The target was the small subunit of an Actinomycetota nitrite reductase (NADH): MTALREDLETTCWTPVCSYTDLLPERGACALVDGRQVALFRTFDGVLYAIGNHDPFSGAQVLSRGIVGTRTGEPCVASPMHKQVFSLVTGVCLDDPAVSVPTYPVRVAADGAVEVGAG

The starting binder was a 122-residue nanobody: QVQLVESGGGLVQAGGSLRLSCAASGRTSSINAIAWFRRAPGKEREFVAAISWRTGTTYYTDSVKGRFTISRDHAKNTVSLQMNSLRPEDTAVYYCAAKLPYGDPFSENGSWGQGTRVTVSA

Folding the sequences together gives this model.
């Protein structure tokens, strides 16, 4: 079986909150299929979802990070001071061999934020 | 699936240049980023450079900054690594890898190429 990747369509969308529940430039954490997912709404209203686990500290803390921009890339700085992750790719800008998972995220017609689970 | 094929390796004298190419095929719409890694004889595989597929943001390990340039071509589904001012310590097999969603970090090995050998002689 070669289903290592989400080349297959996401099998379900999990509603996690209303879009208006998300504060611009702040993270929130949701539980999606047993995984902690950090959700971010950037100043321009775009949504991003990444894993909440900080691979450097081992703690579930990325939703509490500081949202910003580095060289035009939306990013989040872990509370563990030196590690900044791209919200687009999940790659650590400070150590690009390290990355976190990304998740599809959308806003449904009724305003619900939905996260794709793999 | 995503399939990756590297090309462009060879033998070059120190100070010279080479251009590596990574051609992606299959379900390429899901790619977050493409990266180059290398493995020198007797050493662990190490990160070299990456590029975000959507945004074009580039990432480099410190030892190659200013010498290597990664770029992408969406029309051809390729990523190139232009390697200038090559040094003997750049000698390695170079691999490209794709970062996909859902907890597939580069190092978890879903979509790697076969590698292309670069040898830099003194």
């Amino acid at each position: 079986m070669t289903a290592l990747r989400e080349d297959l369509e996401t099998t379900c969308w999990t509603p996690v909150c209303s879009y208006t529940d998300l504060l611009p430039e702040r993270g929130a954490c949701a539980l999606v299929d047993g995984r902690q997912v950090a959700l971010f709404r950037t100043f321009d209203g775009v949504l991003y979802a990444i894993g909440n686990h900080d691979p450097f500290s081992g703690a579930q803390v990325l939703s509490r990070g500081i949202v910003g921009t580095r060289t035009g890339e939306p990013c989040v700085a872990s509370p563990m001071h030196k590690q900044v992750f791209s919200l687009v790719t999940g790659v650590c800008l400070d150590d690009p061999a390290v990355s976190v998972p990304t998740y599809p995220v959308r806003v449904a017609a009724d305003g619900a934020v939905e996260v794709g689970a793999g | 699936q995503v399939q990756l094929v590297e090309s462009g390796g060879g033998l070059v004298q120190a100070g010279g240049s080479l251009r590596l190419s990574c051609a992606a095929s299959g379900r390429t719409s899901s790619i977050n980023a493409i990266a180059w890694f290398r493995r020198a004889p007797g050493k662990e595989r190490e990160f070299v450079a990456a590029i975000s597929w959507r945004t074009g943001t580039t990432y480099y390990t410190d030892s190659v900054k200013g010498r290597f340039t990664i770029s992408r071509d969406h029309a051809k589904n390729t990523v190139s690594l232009q390697m200038n001012s090559l040094r003997p310590e750049d000698t390695a097999v170079y691999y490209c890898a794709a970062k996909l969603p859902y907890g597939d970090p580069f190092s978890e090995n879903g979509s790697w190429g076969q590698g292309t050998r670069v040898t830099v002689s003194a």

The site consisted mainly of target loops between Val88 and Pro104, together with Glu73 on a strand and the C-terminal residues Gly116 to Gly118. The nanobody met it with its three complementarity-determining regions (CDRs) and framework Phe47. Numbering is sequential along each chain and follows no antibody scheme. All structures and effects on binding were computed rather than measured.

## Tyr102→Phe

Binder Tyr102, in CDR3, formed a backbone-to-backbone hydrogen bond with target Thr102 and lay against target Tyr103, Pro104 and Gly116 to Gly118. The swap to phenylalanine left predicted binding essentially unaffected, and the start remained the running best. Phenylalanine kept every contact except that with Tyr103, suggesting that the hydroxyl contributed little.

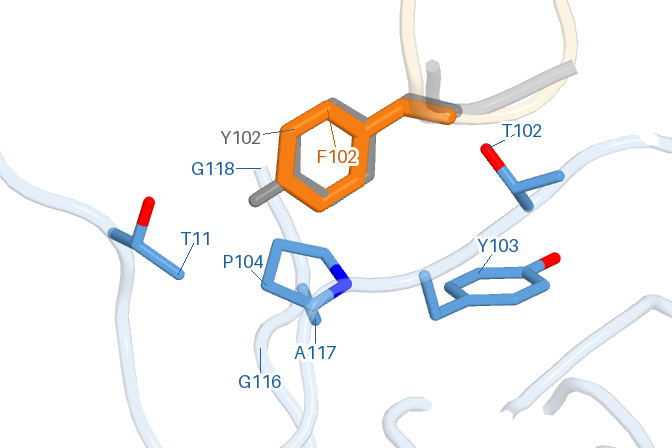
Tyr102→Phe, with the old side chain gray, the new one orange and target residues, including Thr102 to Pro104, blue. Dashes in these pictures mark polar contacts in a single prediction; some don't hold up in repeat predictions, and the text doesn't count them.

## Lys99→Ser

Binder Lys99, in CDR3, hydrogen-bonded to the backbone of target Thr89 and Val100 and rested against Thr89, Gly90 and Ser99. Predicted affinity following Lys99→Ser fell far below that of the running best. No reliable binding mode emerged, perhaps because serine was too short to reach those backbone groups.

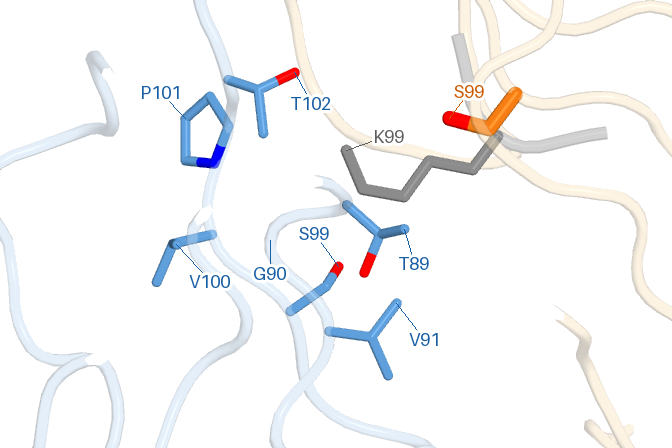
Lys99→Ser beside target Thr89, Gly90, Ser99 and Val100.

## Phe106→Met

In CDR3, binder Phe106 sat against target Val91. The Phe106→Met variant was predicted to bind worse than the running best. Its placement was uncertain, but a flexible chain may have covered this hydrophobic patch less well than an aromatic ring.

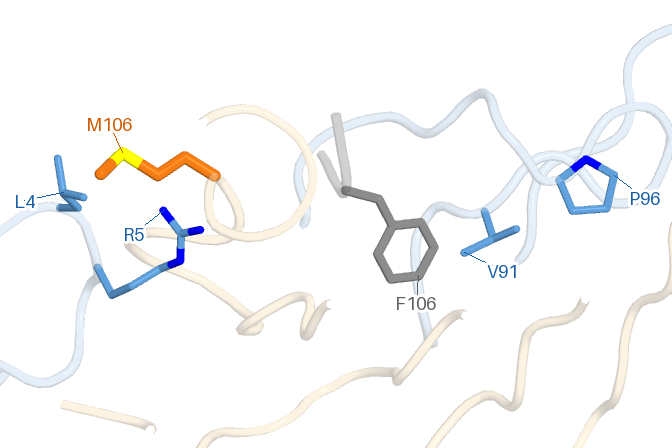
Phe106→Met, laid onto the earlier design's pose, near target Val91 and Pro96.

## Asn32→Asp

Binder Asn32, in CDR1, touched target Thr89 and hydrogen-bonded to target Thr102. The swap to aspartate improved predicted binding and became the running best. Aspartate preserved these contacts and also packed against Thr102. Its carboxylate, similar in size to the amide, may have been a better acceptor for the threonine.

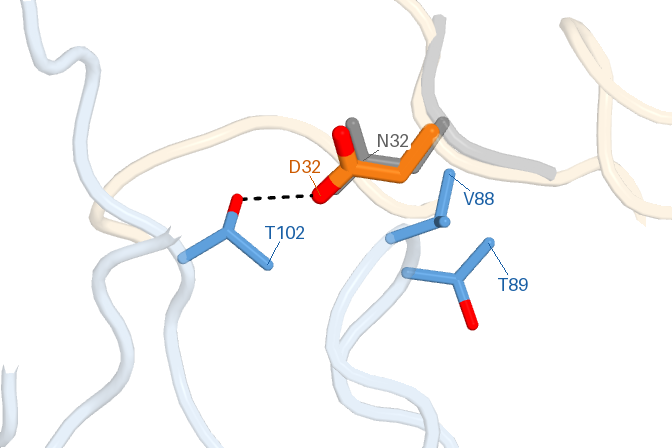
Asn32→Asp beside target Val88, Thr89 and Thr102.

## Thr57→Lys/Tyr102→Thr

These swaps replaced binder Thr57 in CDR2, which touched and hydrogen-bonded to target Glu73, and binder Tyr102, which lay against the target's C-terminus. Modelled affinity decreased sharply relative to the running best. The complex could not be placed reliably, and this variant alone could not separate the effects of the swaps.

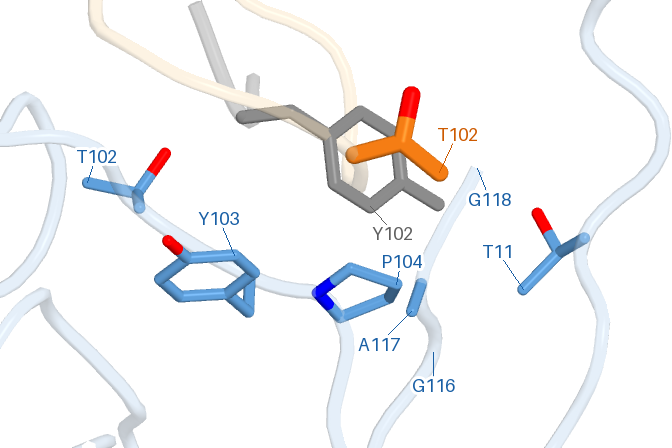
Tyr102→Thr beside target Thr102 to Pro104 and Gly116 to Gly118.

## Thr57→Lys

Here only binder Thr57, a partner of target Glu73, was replaced. The Thr57→Lys variant was predicted to bind far worse than the running best, so this swap sufficed for a large loss. No dependable structure was available to explain why. Lysine might have been expected to pair with glutamate, but possibly could not do so in this geometry.

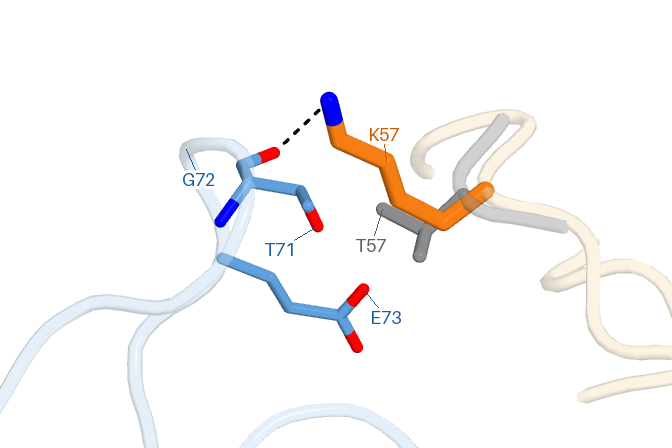
Thr57→Lys beside target Thr71, Gly72 and Glu73.

## Ser52→Asn

Binder Ser52, in CDR2, only grazed target Val88 and Thr89. Asparagine gave much poorer predicted binding than the running best, with no well-defined binding mode. The original contacts hardly explained so large an effect, although the position may have lacked room for a bigger side chain.

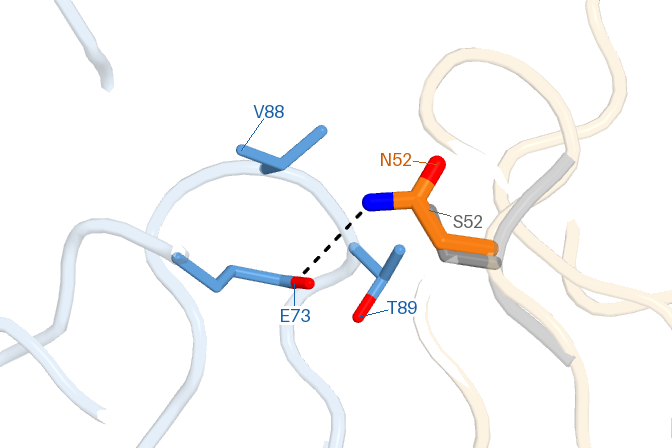
Ser52→Asn beside target Glu73, Val88 and Thr89.

## Phe106→Trp

In the running best, binder Phe106 made only light contact with target Val91, Pro96 and Ser99. Computed affinity increased following Phe106→Trp, and the swap was carried forward with Asp32. Tryptophan packed against Val91 and Ala97 and hydrogen-bonded to the Pro96 backbone. The indole probably suited this loop by combining a broader nonpolar face with an NH donor.

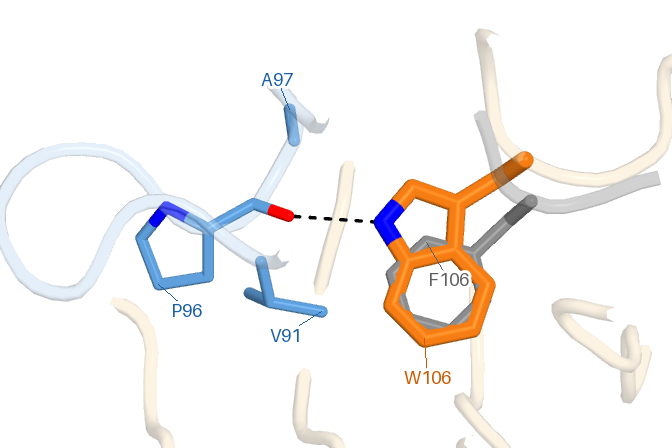
Phe106→Trp beside target Val91, Pro96 and Ala97.

## Arg54→Met/Pro101→Asn

Binder Arg54 in CDR2 leaned on target Val88, while binder Pro101 in CDR3 brushed target Thr102. The Arg54→Met/Pro101→Asn variant was predicted to bind far worse than the running best. Methionine found no lasting contact, and asparagine remained marginal. Binder Arg27 also lost a salt bridge to target Glu9, and binder Tyr102 lost contact with target Tyr103. Either swap could have caused this wider disturbance.

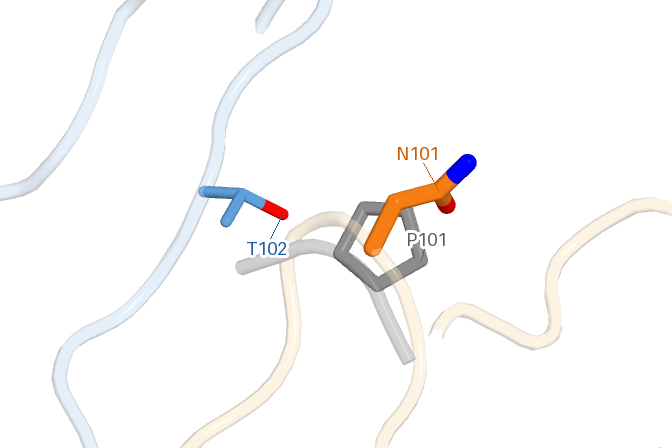
Pro101→Asn beside target Thr102.

## Tyr102→Ser

Besides its earlier contacts, binder Tyr102 now hydrogen-bonded to the backbone of target Gly118. Serine gave poorer predicted binding than the running best. It merely skimmed target Thr102, whose backbone paired with binder Pro101 instead, and binder Lys99 lost its packing against target Thr89 and Gly90. Serine was probably too small to cover the surface the ring had occupied.

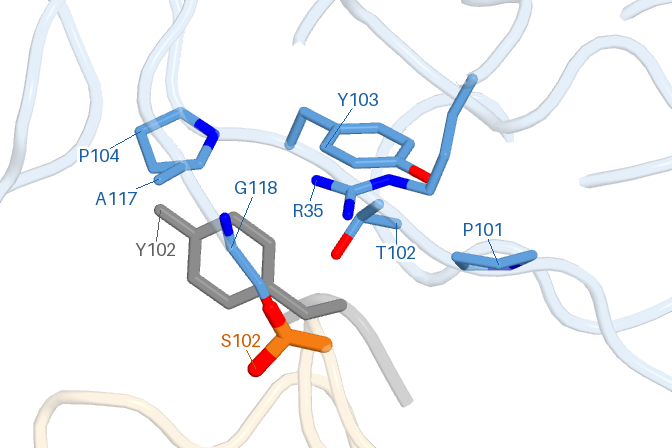
Tyr102→Ser beside target Thr102 to Pro104, Ala117 and Gly118.

## Arg27→Tyr/Tyr59→Asn

Binder Arg27 in CDR1 formed a salt bridge with target Glu9. Binder Tyr59 in CDR2 hydrogen-bonded to target Glu73 and Thr89 and covered Val91, Leu93 and Pro96. Following Arg27→Tyr/Tyr59→Asn, predicted affinity dropped far below that of the running best. Neither new residue held a stable contact, and the binder shifted on the target. The lost charge pair and the lost ring may both have contributed.

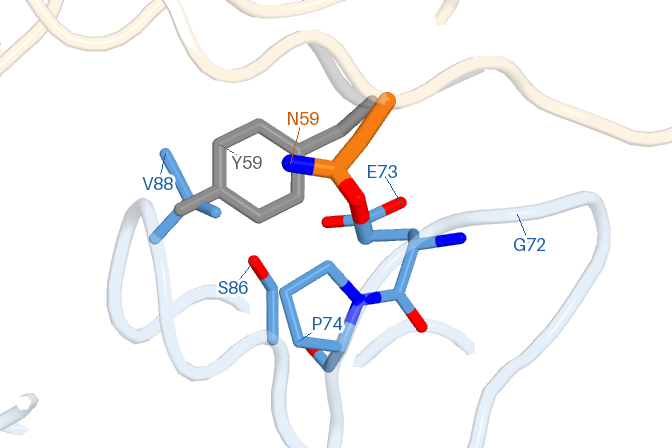
Tyr59→Asn, with the old binder laid onto the new pose, near target Glu73, Ser86 and Val88.

## Pro101→Asn

Binder Pro101, which scarcely reached target Thr102, was next replaced alone. The Pro101→Asn variant was predicted to bind far worse than the running best. Asparagine only grazed target Thr102 to Pro104, while binder Tyr102 lost its backbone bond to Thr102 and its contact with Gly116. Binder Asp32 also stopped packing against Thr102. Proline's constrained backbone may have held CDR3 in the shape its neighbour needed.

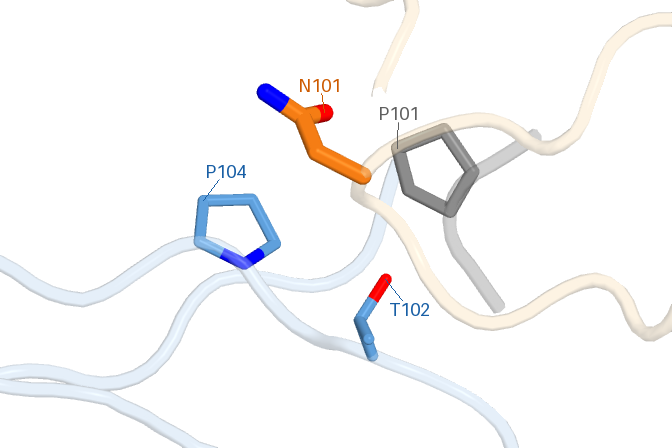
Pro101→Asn beside target Thr102 and Pro104.

## Tyr59→Gly

This swap removed the side chain of binder Tyr59, which linked target Glu73 and Thr89 with the Val91, Leu93 and Pro96 patch. The result was poorer predicted binding than the running best. Glycine retained only faint contact with Pro96, and binder Arg27 lost its salt bridge to target Glu9. Uncovering the hydrophobic patch was a likely cause.

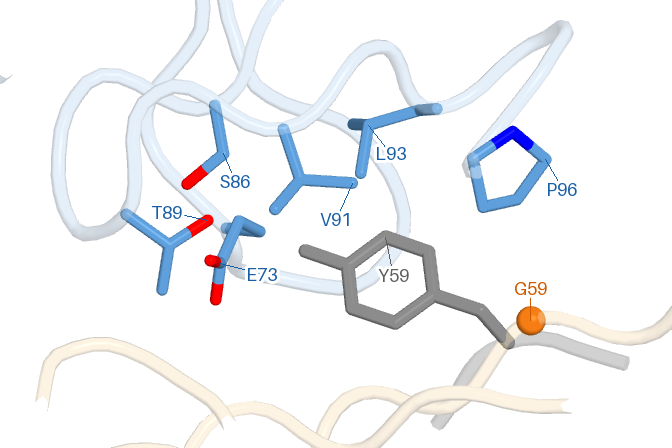
Tyr59→Gly beside target Glu73, Thr89, Val91, Leu93 and Pro96.

## Thr55→Asn

Binder Thr55, in CDR2, hydrogen-bonded to target Glu73 and touched Val88. Modelled affinity was roughly maintained following Thr55→Asn, and the running best stood. Asparagine kept the hydrogen bond, although the Val88 contact and the salt bridge from binder Arg27 disappeared. A donor for Glu73 therefore seemed sufficient here.

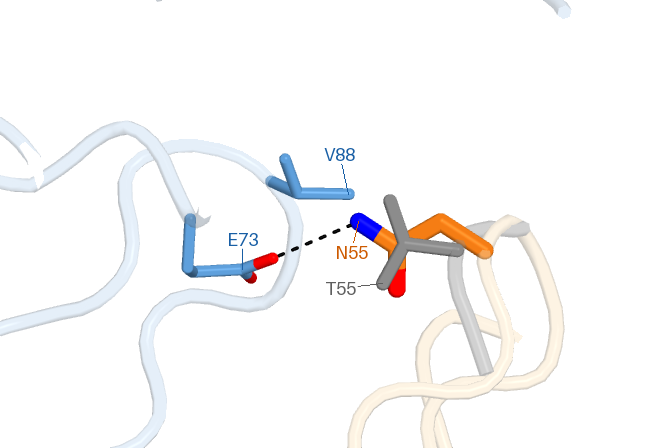
Thr55→Asn beside target Glu73 and Val88.

## Thr57→Gln/Gly103→Trp

Binder Thr57 bonded to target Glu73, while binder Gly103 in CDR3 lightly touched target Val100 and Pro101. The Thr57→Gln/Gly103→Trp variant was predicted to bind about as well as the running best and was not retained. Glutamine stayed against Glu73 but hydrogen-bonded to target Thr71, and tryptophan only brushed target Pro101. Both swaps may have been tolerated, or their effects may have cancelled.

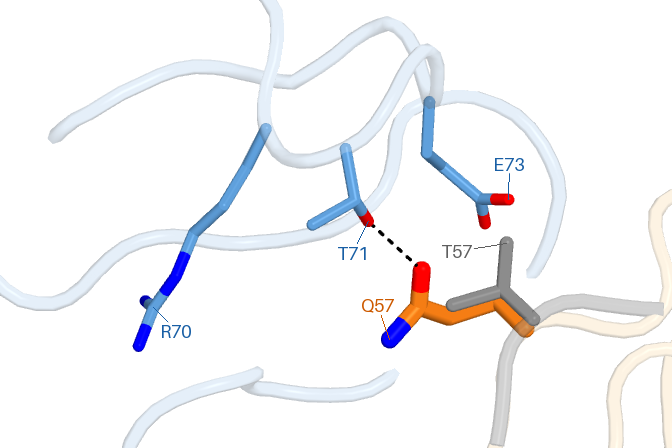
Thr57→Gln beside target Arg70, Thr71 and Glu73.

## Gly103→Ser/Pro105→Ser

In CDR3, binder Gly103 grazed target Val100 and Pro101, and binder Pro105 grazed target Ser99. Replacing both with serine improved predicted binding and gave the new running best. The serines themselves made only slight contact, but binder Asp104 now packed against target Val100, while binder Lys99 lost its packing against target Thr89 and Gly90. The gain may have reflected a resettled loop and could not be assigned to either swap.

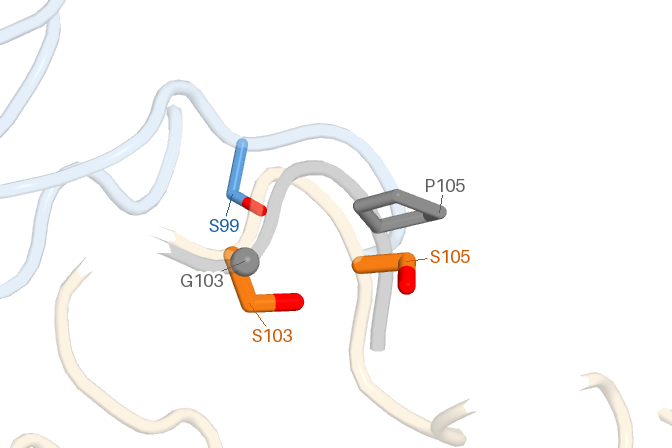
Gly103→Ser/Pro105→Ser beside target Ser99.

## Tyr102→Val

Binder Tyr102 still lay against target Tyr103, Pro104 and Gly116 to Gly118. Predicted affinity following Tyr102→Val decreased relative to the running best. Valine kept the backbone bond to target Thr102 and the Tyr103 contact but lost the rest, suggesting that a short hydrophobic side chain could not replace the ring's reach.

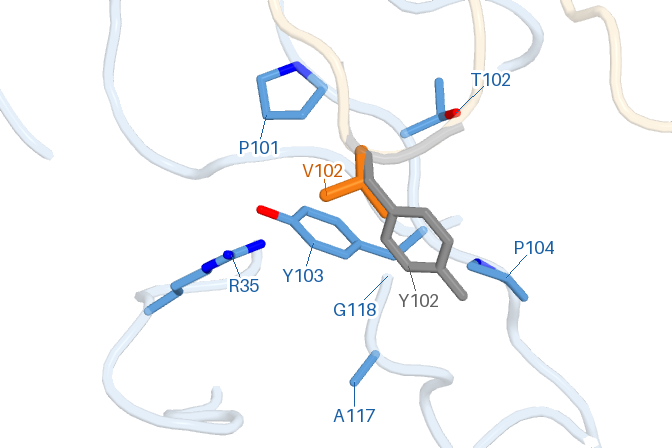
Tyr102→Val beside target Thr102 to Pro104, Ala117 and Gly118.

## Tyr59→Val/Lys99→Met

Binder Tyr59 covered target Val91, Leu93 and Pro96, and binder Lys99 bonded to the backbone of target Thr89 and Val100. The Tyr59→Val/Lys99→Met variant was predicted to bind far worse than the running best and yielded no trustworthy complex. Valine offers less surface and methionine lacks the ammonium group, so either could have been responsible.

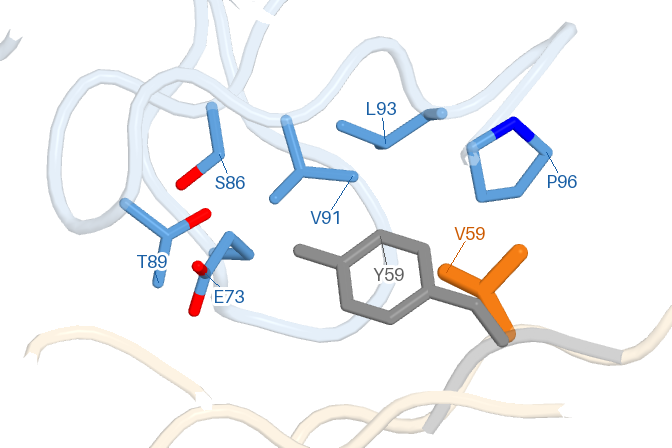
Tyr59→Val, laid onto the earlier design's pose, near target Val91, Leu93 and Pro96.

## The resulting design

The overall best carried Asn32→Asp/Gly103→Ser/Pro105→Ser/Phe106→Trp. It was predicted to bind far better than the start, and its interface was modelled with confidence.

Its sequence was: QVQLVESGGGLVQAGGSLRLSCAASGRTSSIDAIAWFRRAPGKEREFVAAISWRTGTTYYTDSVKGRFTISRDHAKNTVSLQMNSLRPEDTAVYYCAAKLPYSDSWSENGSWGQGTRVTVSA

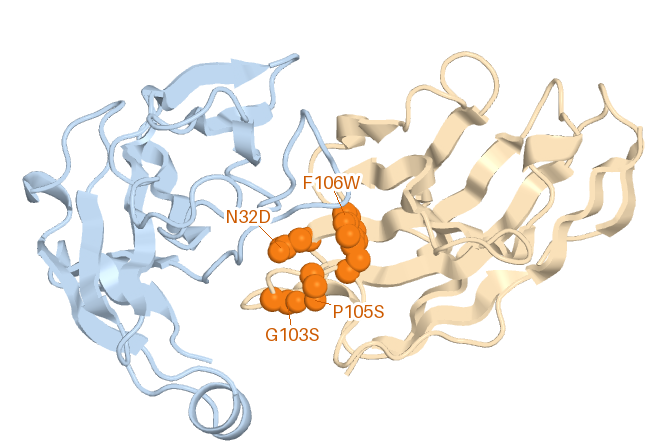
The final complex, with the target pale blue, the binder pale orange and side chains differing from the start as orange spheres.

The predictions favored aromatic side chains over the target's nonpolar patches: binder Tyr59 across Val91, Leu93 and Pro96, tryptophan at binder position 106 against Val91 and Ala97, and tyrosine or phenylalanine at binder position 102 beside the C-terminus. Among polar binder residues, they favored Lys99 reaching the target backbone, Asp32 facing target Thr102, and neutral hydrogen-bonding side chains at 55 and 57 near target Glu73.

Binder residues with little direct contact also mattered, with Ser52, Pro101 and the serine pair at 103 and 105 preferred. The predictions argued against removing the rings at 59, 102 or 106, shortening Lys99 to serine, placing lysine at 57, or introducing asparagine at 52 or 101.